# Antibody designs against a winged helix-turn-helix domain-containing protein

Target sequence: MAHFKRLNEKPMVKLILEHLKNGKSITSIEANALWRCRSLSRRICDIEKLGYKVARDNREDVTGQTYTRYSLVADPS

Starting antibody Fv, numbered sequentially along each chain: VH: QVQLVQSGAEVKKPGSSVKVSCKASGGTILYHLVSWVRQAPGQGLEWMGGIVPMLDTINYAQKFQGRVTITADESTSTAYMELSSLRSEDTAVYYCARVKNLVRLGFTIWGQGTMVTVSS VL: DIQMTQSPSTLSASVGDRVTITCRASRDVYRRLAWYQQKPGKAPKLLIYLASSLESGVPSRFSGSGSGTEFTLTISSLQPDDFATYYCQQNREDETWTFGGGTKVEIK

Backbone model:
């Protein structure tokens, strides 16, 4: 039976959200390695639609290619 | 503007079940916590449980665990609450309510309420 | 489940009075505390979230305070529109949620 993207999206959003809520950051390569996540940016959008604020830290690898490290913005006090 | 529209009033016999619907118009329930809250005549508010469709998370109040089932249909933007083994004490108005988001957990949007009467 | 005890159950007050309603939780709710107003035949209306934050469109005479297990809703100068029943609610993320028993504010 074919997998629907919505069904795969829900387990992935939950996994990424719990990772971020535990104070950990994530990149697309890391998410693919951990959970075979194919579109981290879409899952981050889902997390933002839930109401969470996500910080983006743009970096370069050793080849000069850019990537983004995502982390959860802590609640203001 | 998002509105929550509930199914109509029901009269039920003891021992039967009731299923109340809550349709969001003008918006979605996918990214929101939707809860069910009941109020018996002349009494206070009682939280029964809630669902976050995007996360597939469901919580039930201990009092209703085993008798209540909360579900959602994302394609119709509709939440459902089913309460089984009805007793006269279950006579109440049943509200659905939605939070703005998971960071700010107050019920900002409420349905109109559904009166469920359990009588023999 | 966290028990919420609300007091008083009924109070009588006059327009212009300062009204204070208290709510006590059986365990720490980490300021995940909301206050609602309800008038007969209507759904509740959110007034305060996160213990002290005023919901948009709610008059500034309403305020909330407290932390841990003790919380208060204050109406600084009661208006005719404020005669209603008030409920606190804990919404701690890792818990099931509970309402207080309600406080009916009646005209004296």
């Amino acid at each position: 039976m074919a997998h629907f993207k919505r069904l795969n999206e829900k387990p992935m959003v939950k996994l990424i959200l719990e990772h971020l809520k535990n104070g950990k950051s994530i990149t697309s390569i890391e998410a693919n390695a951990l959970w075979r996540c194919r579109s981290l940016s879409r899952r981050i959008c889902d997390i933002e639609k839930l109401g969470y604020k996500v910080a983006r830290d743009n970096r370069e690898d050793v080849t000069g290619q850019t990537y983004t490290r995502y982390s959860l913005v802590a609640d203001p006090s | 503007q998002v509105q929550l529209v509930q199914s109509g009033a029901e009269v039920k016999k003891p021992g039967s079940s009731v299923k109340v619907s809550c349709k969001a118009s003008g918006g979605t329930i996918l990214y929101h916590l939707v809860s069910w809250v009941r109020q018996a005549p002349g009494q206070g508010l009682e939280w029964m449980g809630g669902i976050v469709p995007m996360l597939d998370t469901i919580n039930y109040a201990q009092k209703f665990q085993g008798r209540v089932t909360i579900t959602a249909d994302e394609s119709t933007s509709t939440a459902y609450m089913e309460l089984s083994s009805l007793r006269s004490e279950d006579t109440a108005v049943y509200y659905c309510a939605r939070v703005k988001n998971l960071v700010r957990l107050g019920f900002t949007i409420w349905g109109q309420g559904t009166m469920v009467t359990v009588s023999s | 489940d966290i028990q919420m005890t609300q007091s008083p159950s009924t109070l009588s007050a006059s327009v212009g009075d300062r009204v204070t309603i208290t709510c006590r939780a059986s365990r720490d709710v980490y300021r995940r505390l909301a206050w609602y107003q309800q008038k007969p035949g209507k759904a509740p209306k959110l007034l305060i979230y996160l213990a002290s934050s005023l919901e948009s469109g709610v008059p500034s005479r309403f305020s909330g305070s407290g932390s841990g297990t003790e919380f208060t809703l204050t109406i600084s100068s009661l208006q005719p529109d404020d005669f209603a029943t008030y409920y606190c609610q804990q919404n701690r993320e890792d818990e099931t949620w509970t309402f207080g028993g309600g406080t009916k504010v009646e005209i004296k």

The structures and binding effects here are a computer model's presumably reasonable guesses, not measurements.

## Leucine in place of heavy Tyr31, glutamine in place of heavy Thr57

Q: In the starting design, our first incumbent, Tyr31 of CDR-H1 hydrogen-bonds to target Asp46 and rests against Asp46, Lys49 and Leu50. Thr57 of CDR-H2 grazes target Lys14. Are these changes positive, negative or null for predicted affinity?

A: Strongly negative, most likely. Gln57 leans on target Lys14, but Leu31 keeps only Lys49. Leucine cannot hydrogen-bond to Asp46, a plausible cost, though either change could contribute.

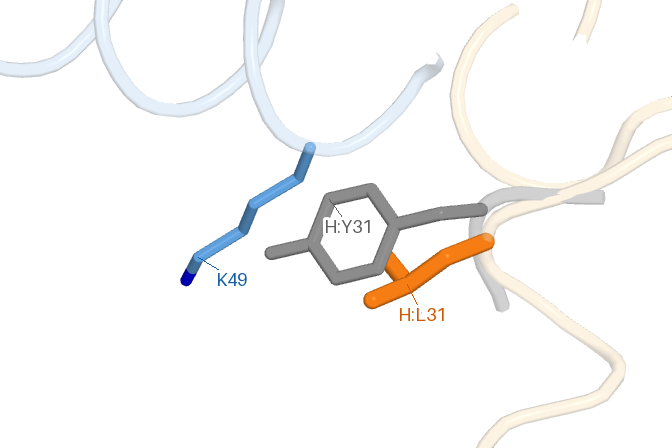
Leucine in place of heavy Tyr31 near target Lys49, with the old binder laid onto the new pose, the old side chain gray, the new orange and the target blue. Throughout, dashed lines are the polar contacts of just the one model drawn; the text follows the consensus of the predictions, so the two can differ.

## Arginine in place of heavy Met54, asparagine in place of heavy Val103

Q: Met54 of CDR-H2 touches target Val13, Asp46 and Leu50, while Val103 of CDR-H3 touches target Tyr52. What do these changes do to predicted affinity?

A: They reduce it. Arg54 forms a salt bridge with target Asp46, but leaves Leu50 and sits near the like-charged Arg43. Asn103 keeps Tyr52 and hydrogen-bonds to the target's Gly51 backbone. The new polar bonds may not repay the repulsion and lost nonpolar contact.

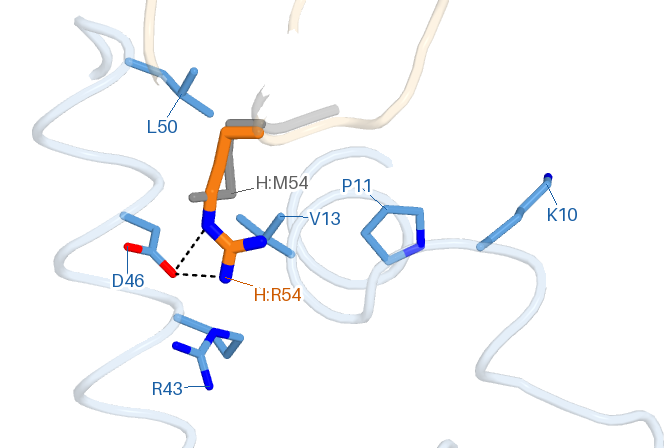
Arginine in place of heavy Met54, with target Val13, Arg43, Asp46 and Leu50.

## Serine in place of light Trp97

Q: Trp97 of CDR-L3 has no lasting contact with the target. Is serine here beneficial, harmful or neutral for modelled binding?

A: Beneficial, most likely, and this design becomes the incumbent. Ser97 makes no steady contact either, but heavy Val103 now reaches target Gly51, and light Glu93 hydrogen-bonds to target Tyr52. Removing the bulky ring may let neighbouring loops settle differently.

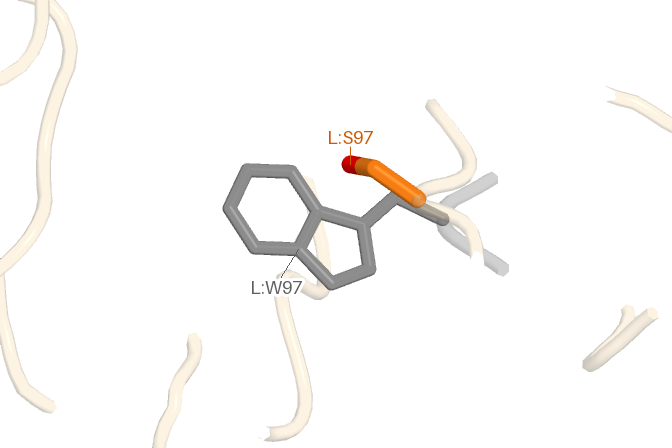
Serine in place of light Trp97, with no target residue close enough to draw.

## Asparagine in place of heavy Pro53, threonine in place of heavy Asn101

Q: Pro53 of CDR-H2 brushes target Lys10, and Asn101 of CDR-H3 lies against target Gly51. Is this variant predicted to bind less well than the incumbent?

A: Yes, much less well. Asn53 hydrogen-bonds to target Lys10 and Thr101 keeps Gly51, so the contacts do not explain the drop. Proline's rigidity may help shape CDR-H2, but that change is not tested alone.

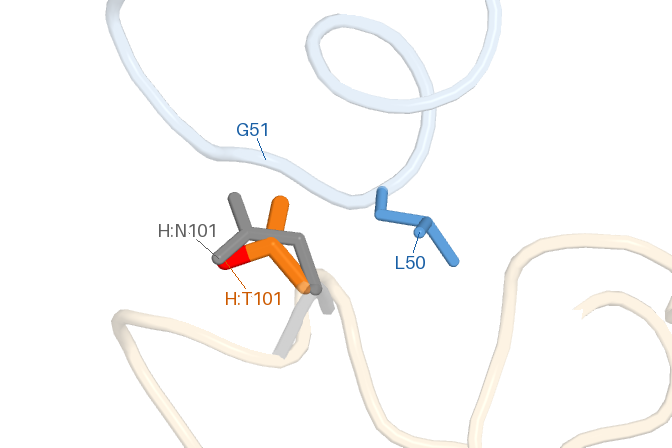
Threonine in place of heavy Asn101, beside target Leu50 and Gly51.

## Serine in place of heavy Tyr31, glycine in place of heavy Arg104

Q: Tyr31 holds target Asp46, Lys49 and Leu50, whereas Arg104 of CDR-H3 has no steady partner on the target. Are these changes expected to make the antibody stickier?

A: No, likely far less sticky. The model finds no convincing placement for the antibody. Losing the ring could empty part of the interface, and glycine could loosen CDR-H3.

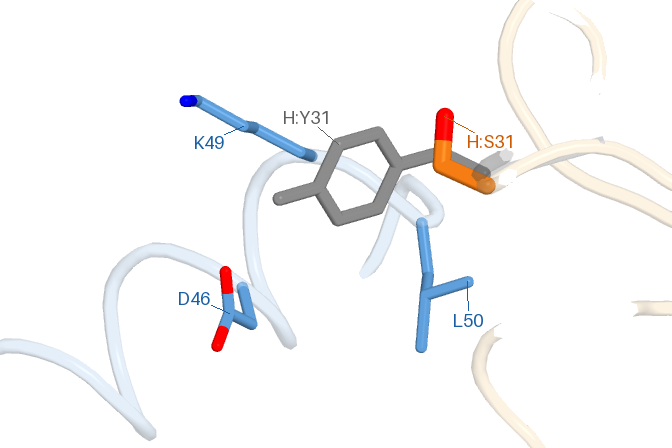
Serine in place of heavy Tyr31, laid onto the earlier design's pose near target Asp46, Lys49 and Leu50.

## Glutamate in place of heavy Arg104

Q: This reverses the charge of a residue with no steady target contact. Is it positive, negative or null for predicted affinity?

A: Null, most likely, so the incumbent stays. Glu104 also makes no lasting contact, which probably explains why its charge matters little.

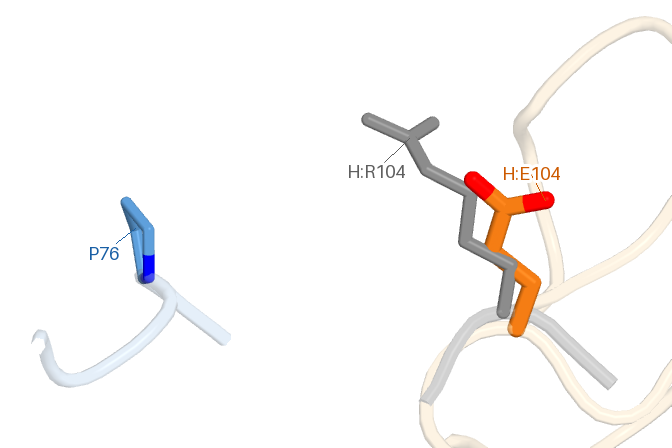
Glutamate in place of heavy Arg104, near target Pro76.

## Tyrosine in place of heavy Val103

Q: Val103 sits against Gly51 and Tyr52 in a target loop. What does the larger side chain do to predicted affinity?

A: It reduces it sharply. Tyr103 keeps target Tyr52 and reaches Asp75 and Pro76, but gives up Gly51, while heavy Leu55 loses target Lys14. The ring may be too bulky, shifting the antibody on the surface.

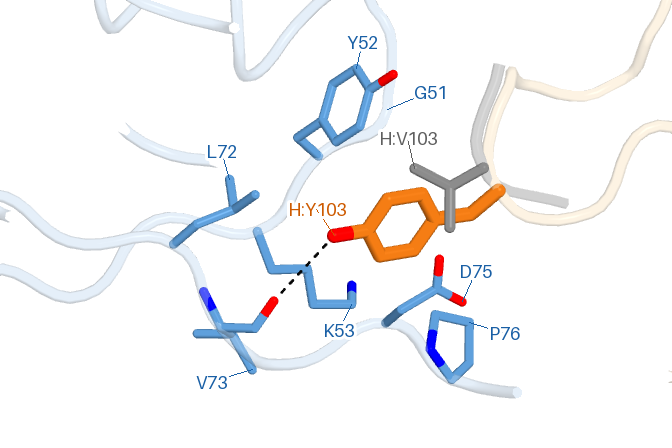
Tyrosine in place of heavy Val103, with target Gly51, Tyr52, Asp75 and Pro76.

## Glutamine in place of heavy Tyr31

Q: Tyr31 combines a hydrogen bond to target Asp46 with packing along that helix. Is glutamine, also a hydrogen-bond donor, beneficial, harmful or neutral for modelled binding?

A: Harmful, most likely. Gln31 still touches target Lys49 and Leu50 but loses Asp46 altogether. Its shorter, flexible side chain apparently cannot position a donor as the ring does.

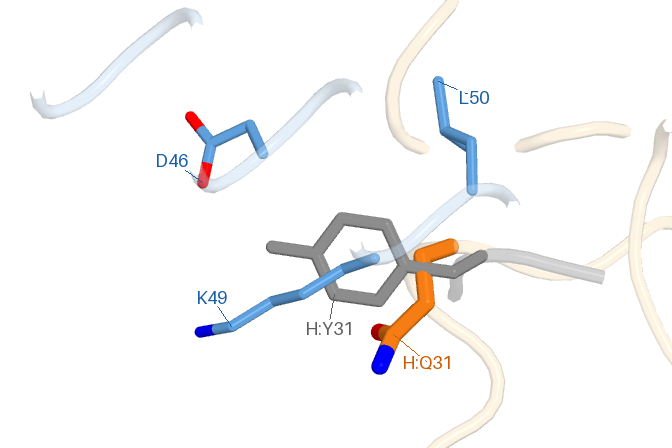
Glutamine in place of heavy Tyr31, with target Asp46, Lys49 and Leu50.

## Asparagine in place of heavy Leu102

Q: Leu102 of CDR-H3 nestles against target Leu50 and Tyr52 and forms a backbone-to-backbone hydrogen bond with Leu50. Is this variant predicted to bind less well than the incumbent?

A: Yes, less well. Asn102 hydrogen-bonds to the target's Leu50 backbone but loses the packing. Heavy Val103 gains target Asp75, while heavy Asn101 loses Gly51. A polar amide probably suits this greasy patch poorly.

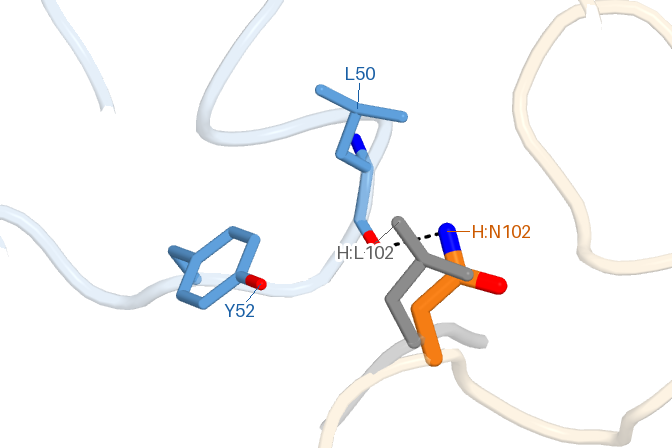
Asparagine in place of heavy Leu102, with target Leu50 and Tyr52.

## Aspartate in place of heavy Asn101

Q: Asn101 lies against target Gly51. Is a negative charge here expected to make the antibody stickier?

A: No, likely unchanged, and the change is not kept. Asp101 makes the same contact, presumably because the two residues share nearly the same shape.

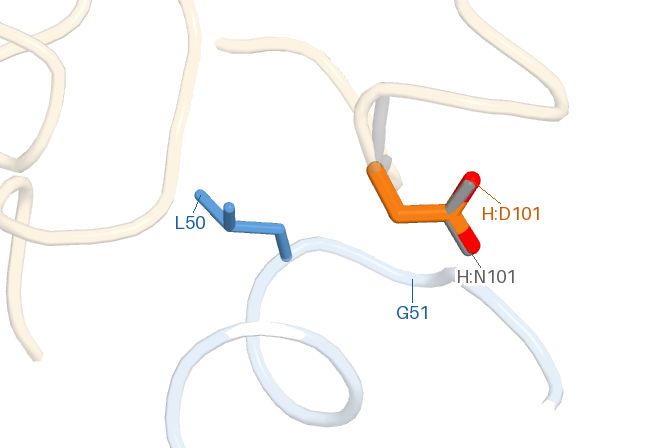
Aspartate in place of heavy Asn101, beside target Leu50 and Gly51.

## Serine in place of heavy Thr57

Q: Thr57 only skims target Lys14. Is removing its methyl group positive, negative or null for predicted affinity?

A: Null, most likely, so threonine stays. Ser57 has no steady target contact, suggesting that the faint touch contributes little.

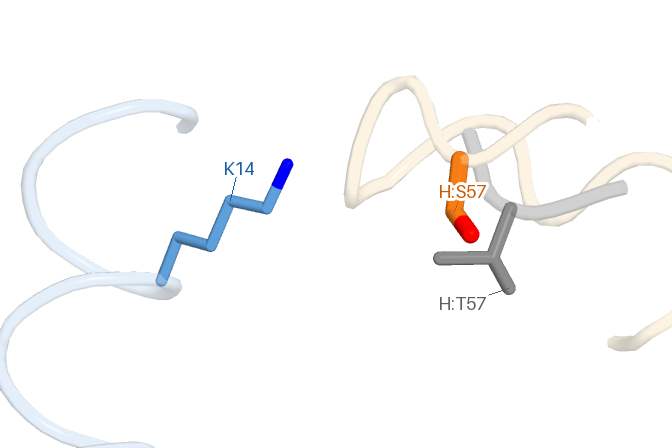
Serine in place of heavy Thr57, near target Lys14.

## Tryptophan in place of heavy Leu55

Q: Leu55 of CDR-H2 fits among the target's helical residues Val13, Lys14, Leu17 and Leu50. What does a larger hydrophobic residue do to predicted affinity?

A: It reduces it. Trp55 trades target Val13 for Pro11, and light Asp94 gains a salt bridge to target Lys14. However, heavy Leu102 and light Glu93 both lose target Tyr52. The ring's bulk seems to disturb the fit elsewhere.

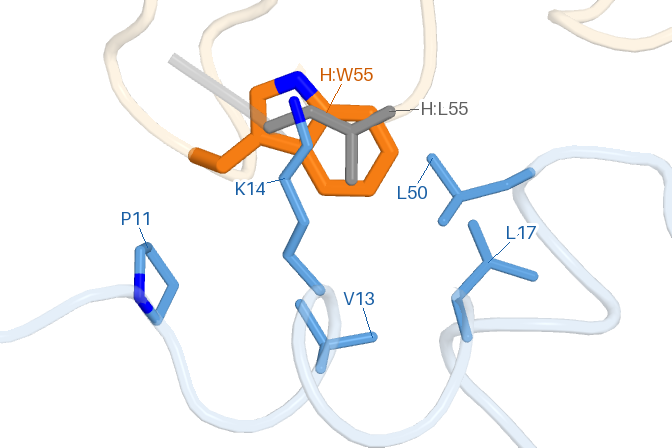
Tryptophan in place of heavy Leu55, with target Pro11, Val13, Lys14, Leu17 and Leu50.

## Isoleucine in place of heavy Met54, tyrosine in place of light Asp94

Q: Met54 touches target Val13, Asp46 and Leu50, and Asp94 of CDR-L3 sits near the like-charged target Glu18. Are these changes beneficial, harmful or neutral for modelled binding?

A: Beneficial, most likely, and both join light Ser97 in the new incumbent. Ile54 keeps target Asp46 and Leu50, while Tyr94 grazes Lys14, Lys21 and Tyr52. Heavy Val103 gains target Asp75, though light Glu93 loses its bond to Tyr52. Relief of charge repulsion or a stiffer hydrophobic side chain could help, but neither change is tested alone.

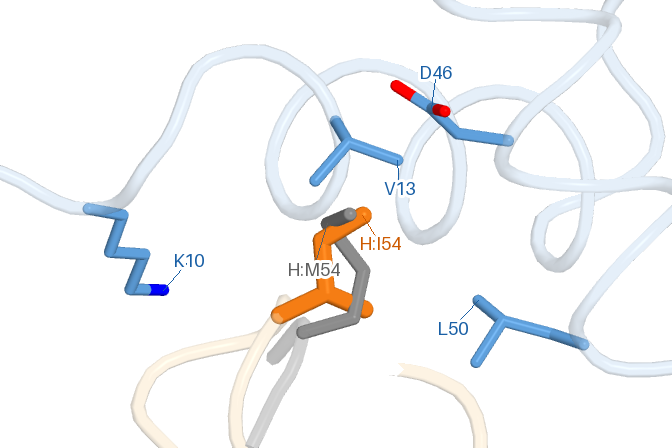
Isoleucine in place of heavy Met54, with target Lys10, Val13, Asp46 and Leu50.

## Tryptophan in place of heavy Leu55, aspartate in place of heavy Asn101

Q: Leu55 still meets target Val13, Lys14, Leu17 and Leu50, and Asn101 meets Gly51. Is this variant predicted to bind less well than the incumbent?

A: Yes, much less well. Trp55 keeps leucine's partners and adds target Pro11, and Asp101 keeps Gly51. Yet heavy Ile54 loses target Leu50, and heavy Asp56 loses Pro11. The earlier single changes point toward tryptophan crowding its neighbours, although the background now differs.

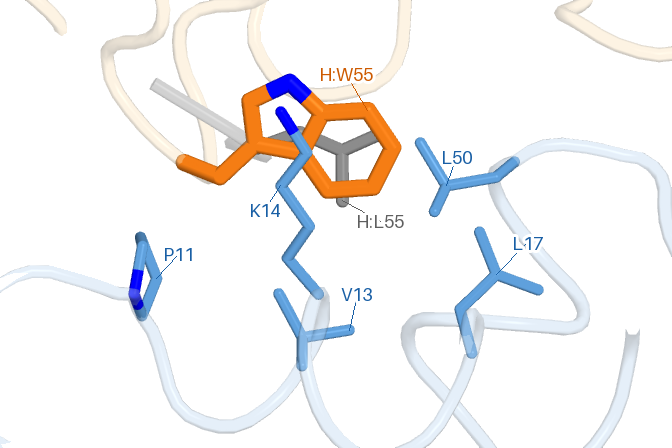
Tryptophan in place of heavy Leu55, among target Pro11, Val13, Lys14, Leu17 and Leu50.

## Isoleucine in place of heavy Tyr31, phenylalanine in place of heavy Leu55

Q: Tyr31 holds target Asp46 and Lys49, Leu55 covers Val13, Lys14 and Leu17, and both touch Leu50. Are these changes expected to make the antibody stickier?

A: No, likely far less sticky. No reliable bound arrangement emerges. Isoleucine lacks a hydroxyl for Asp46 and phenylalanine may crowd the leucine's site, but their effects cannot be separated.

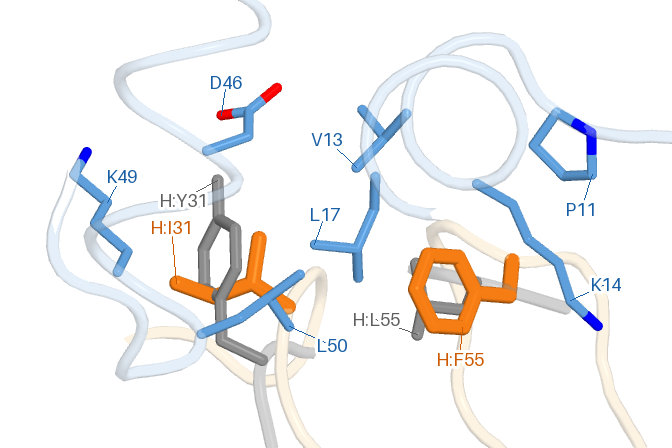
Isoleucine in place of heavy Tyr31 and phenylalanine in place of heavy Leu55, with target Val13, Lys14, Leu17, Asp46, Lys49 and Leu50.

## Serine in place of heavy Tyr31

Q: Tyr31 bonds to target Asp46 and lies against Lys49 and Leu50. Is serine alone, which retains a hydroxyl, positive, negative or null for predicted affinity?

A: Strongly negative, most likely. Ser31 loses target Asp46 and just brushes Lys49 and Leu50, while heavy Val103 loses Asp75. A hydroxyl seems of little use without the ring's reach and surface.

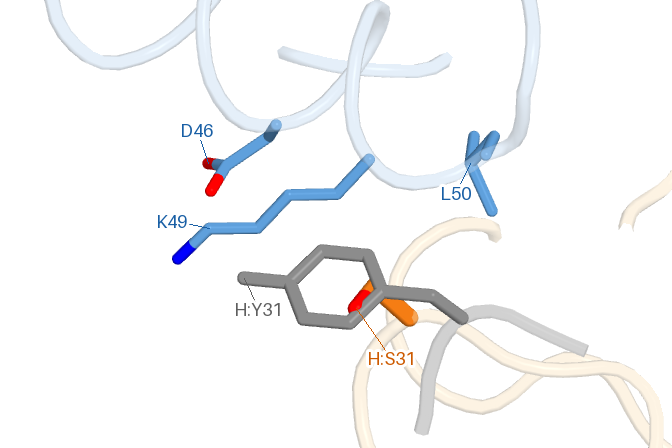
Serine in place of heavy Tyr31, with target Asp46, Lys49 and Leu50.

## Arginine in place of heavy Tyr31

Q: Tyr31 touches both the acidic Asp46 and the basic Lys49 of the target. What does a long, positive side chain do to predicted affinity?

A: It reduces it sharply, and the model cannot place the antibody with confidence. Arginine could in principle pair with Asp46, but it may repel Lys49 and lack the ring's fit.

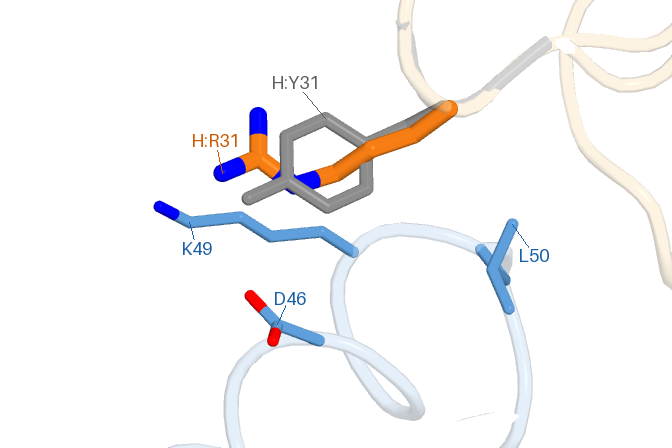
Arginine in place of heavy Tyr31, laid onto the earlier design's pose near target Asp46, Lys49 and Leu50.

## Leucine in place of heavy Asn101, alanine in place of heavy Val103

Q: Asn101 touches target Gly51, and Val103 touches Gly51, Tyr52 and Asp75. Are these changes beneficial, harmful or neutral for modelled binding?

A: Harmful, most likely. Leu101 adds target Leu50. Ala103 gains a backbone-to-backbone hydrogen bond with Leu50 but drops Asp75. Meanwhile heavy Ile54 and Leu55 lose target Leu50, and heavy Leu102 loses Tyr52. Together the changes appear to displace established hydrophobic packing.

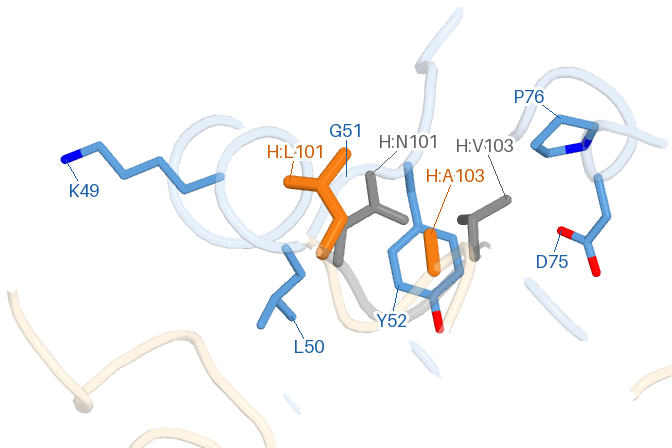
Leucine in place of heavy Asn101 and alanine in place of heavy Val103, with target Leu50, Gly51, Tyr52 and Asp75.

## What this target wants

The best design overall carries serine in place of light Trp97, isoleucine in place of heavy Met54 and tyrosine in place of light Asp94. It has a confidently modelled interface and is predicted to bind far better than the start.

Its sequence: VH: QVQLVQSGAEVKKPGSSVKVSCKASGGTILYHLVSWVRQAPGQGLEWMGGIVPILDTINYAQKFQGRVTITADESTSTAYMELSSLRSEDTAVYYCARVKNLVRLGFTIWGQGTMVTVSS VL: DIQMTQSPSTLSASVGDRVTITCRASRDVYRRLAWYQQKPGKAPKLLIYLASSLESGVPSRFSGSGSGTEFTLTISSLQPDDFATYYCQQNREYETSTFGGGTKVEIK

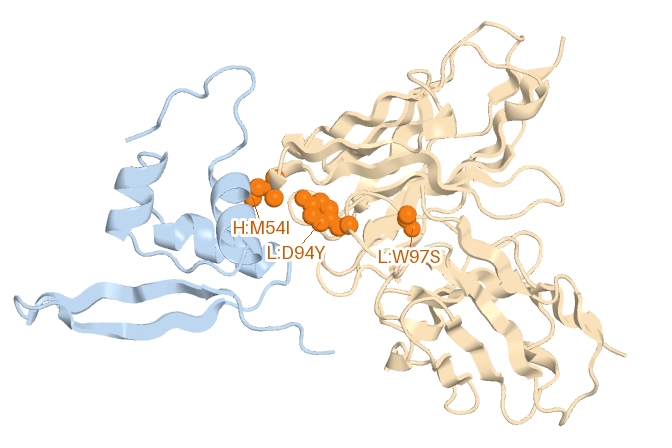
The whole final complex, with the target pale blue, the antibody pale orange and the side chains that differ from the start as orange spheres.

The predictions favor a heavy-chain grip around target Leu50. Heavy position 31 wants tyrosine, whose ring packs along the helix while its hydroxyl can reach target Asp46; every replacement tried fares worse. Medium-sized hydrophobic residues suit the rest: isoleucine or methionine at heavy 54, leucine at heavy 55 against target Val13, Lys14 and Leu17, leucine at heavy 102 against Leu50 and Tyr52, and valine at heavy 103 beside Gly51, Tyr52 and Asp75.

Heavy 57, 101 and 104 tolerate serine, aspartate and glutamate respectively. In the light chain, the predictions favor serine over tryptophan at 97, and tyrosine at 94, at least alongside heavy Ile54. They argue against large rings at heavy 55 or 103, and against trading nonpolar packing near target Leu50 and Tyr52 for polar side chains, even ones that form a hydrogen bond or salt bridge.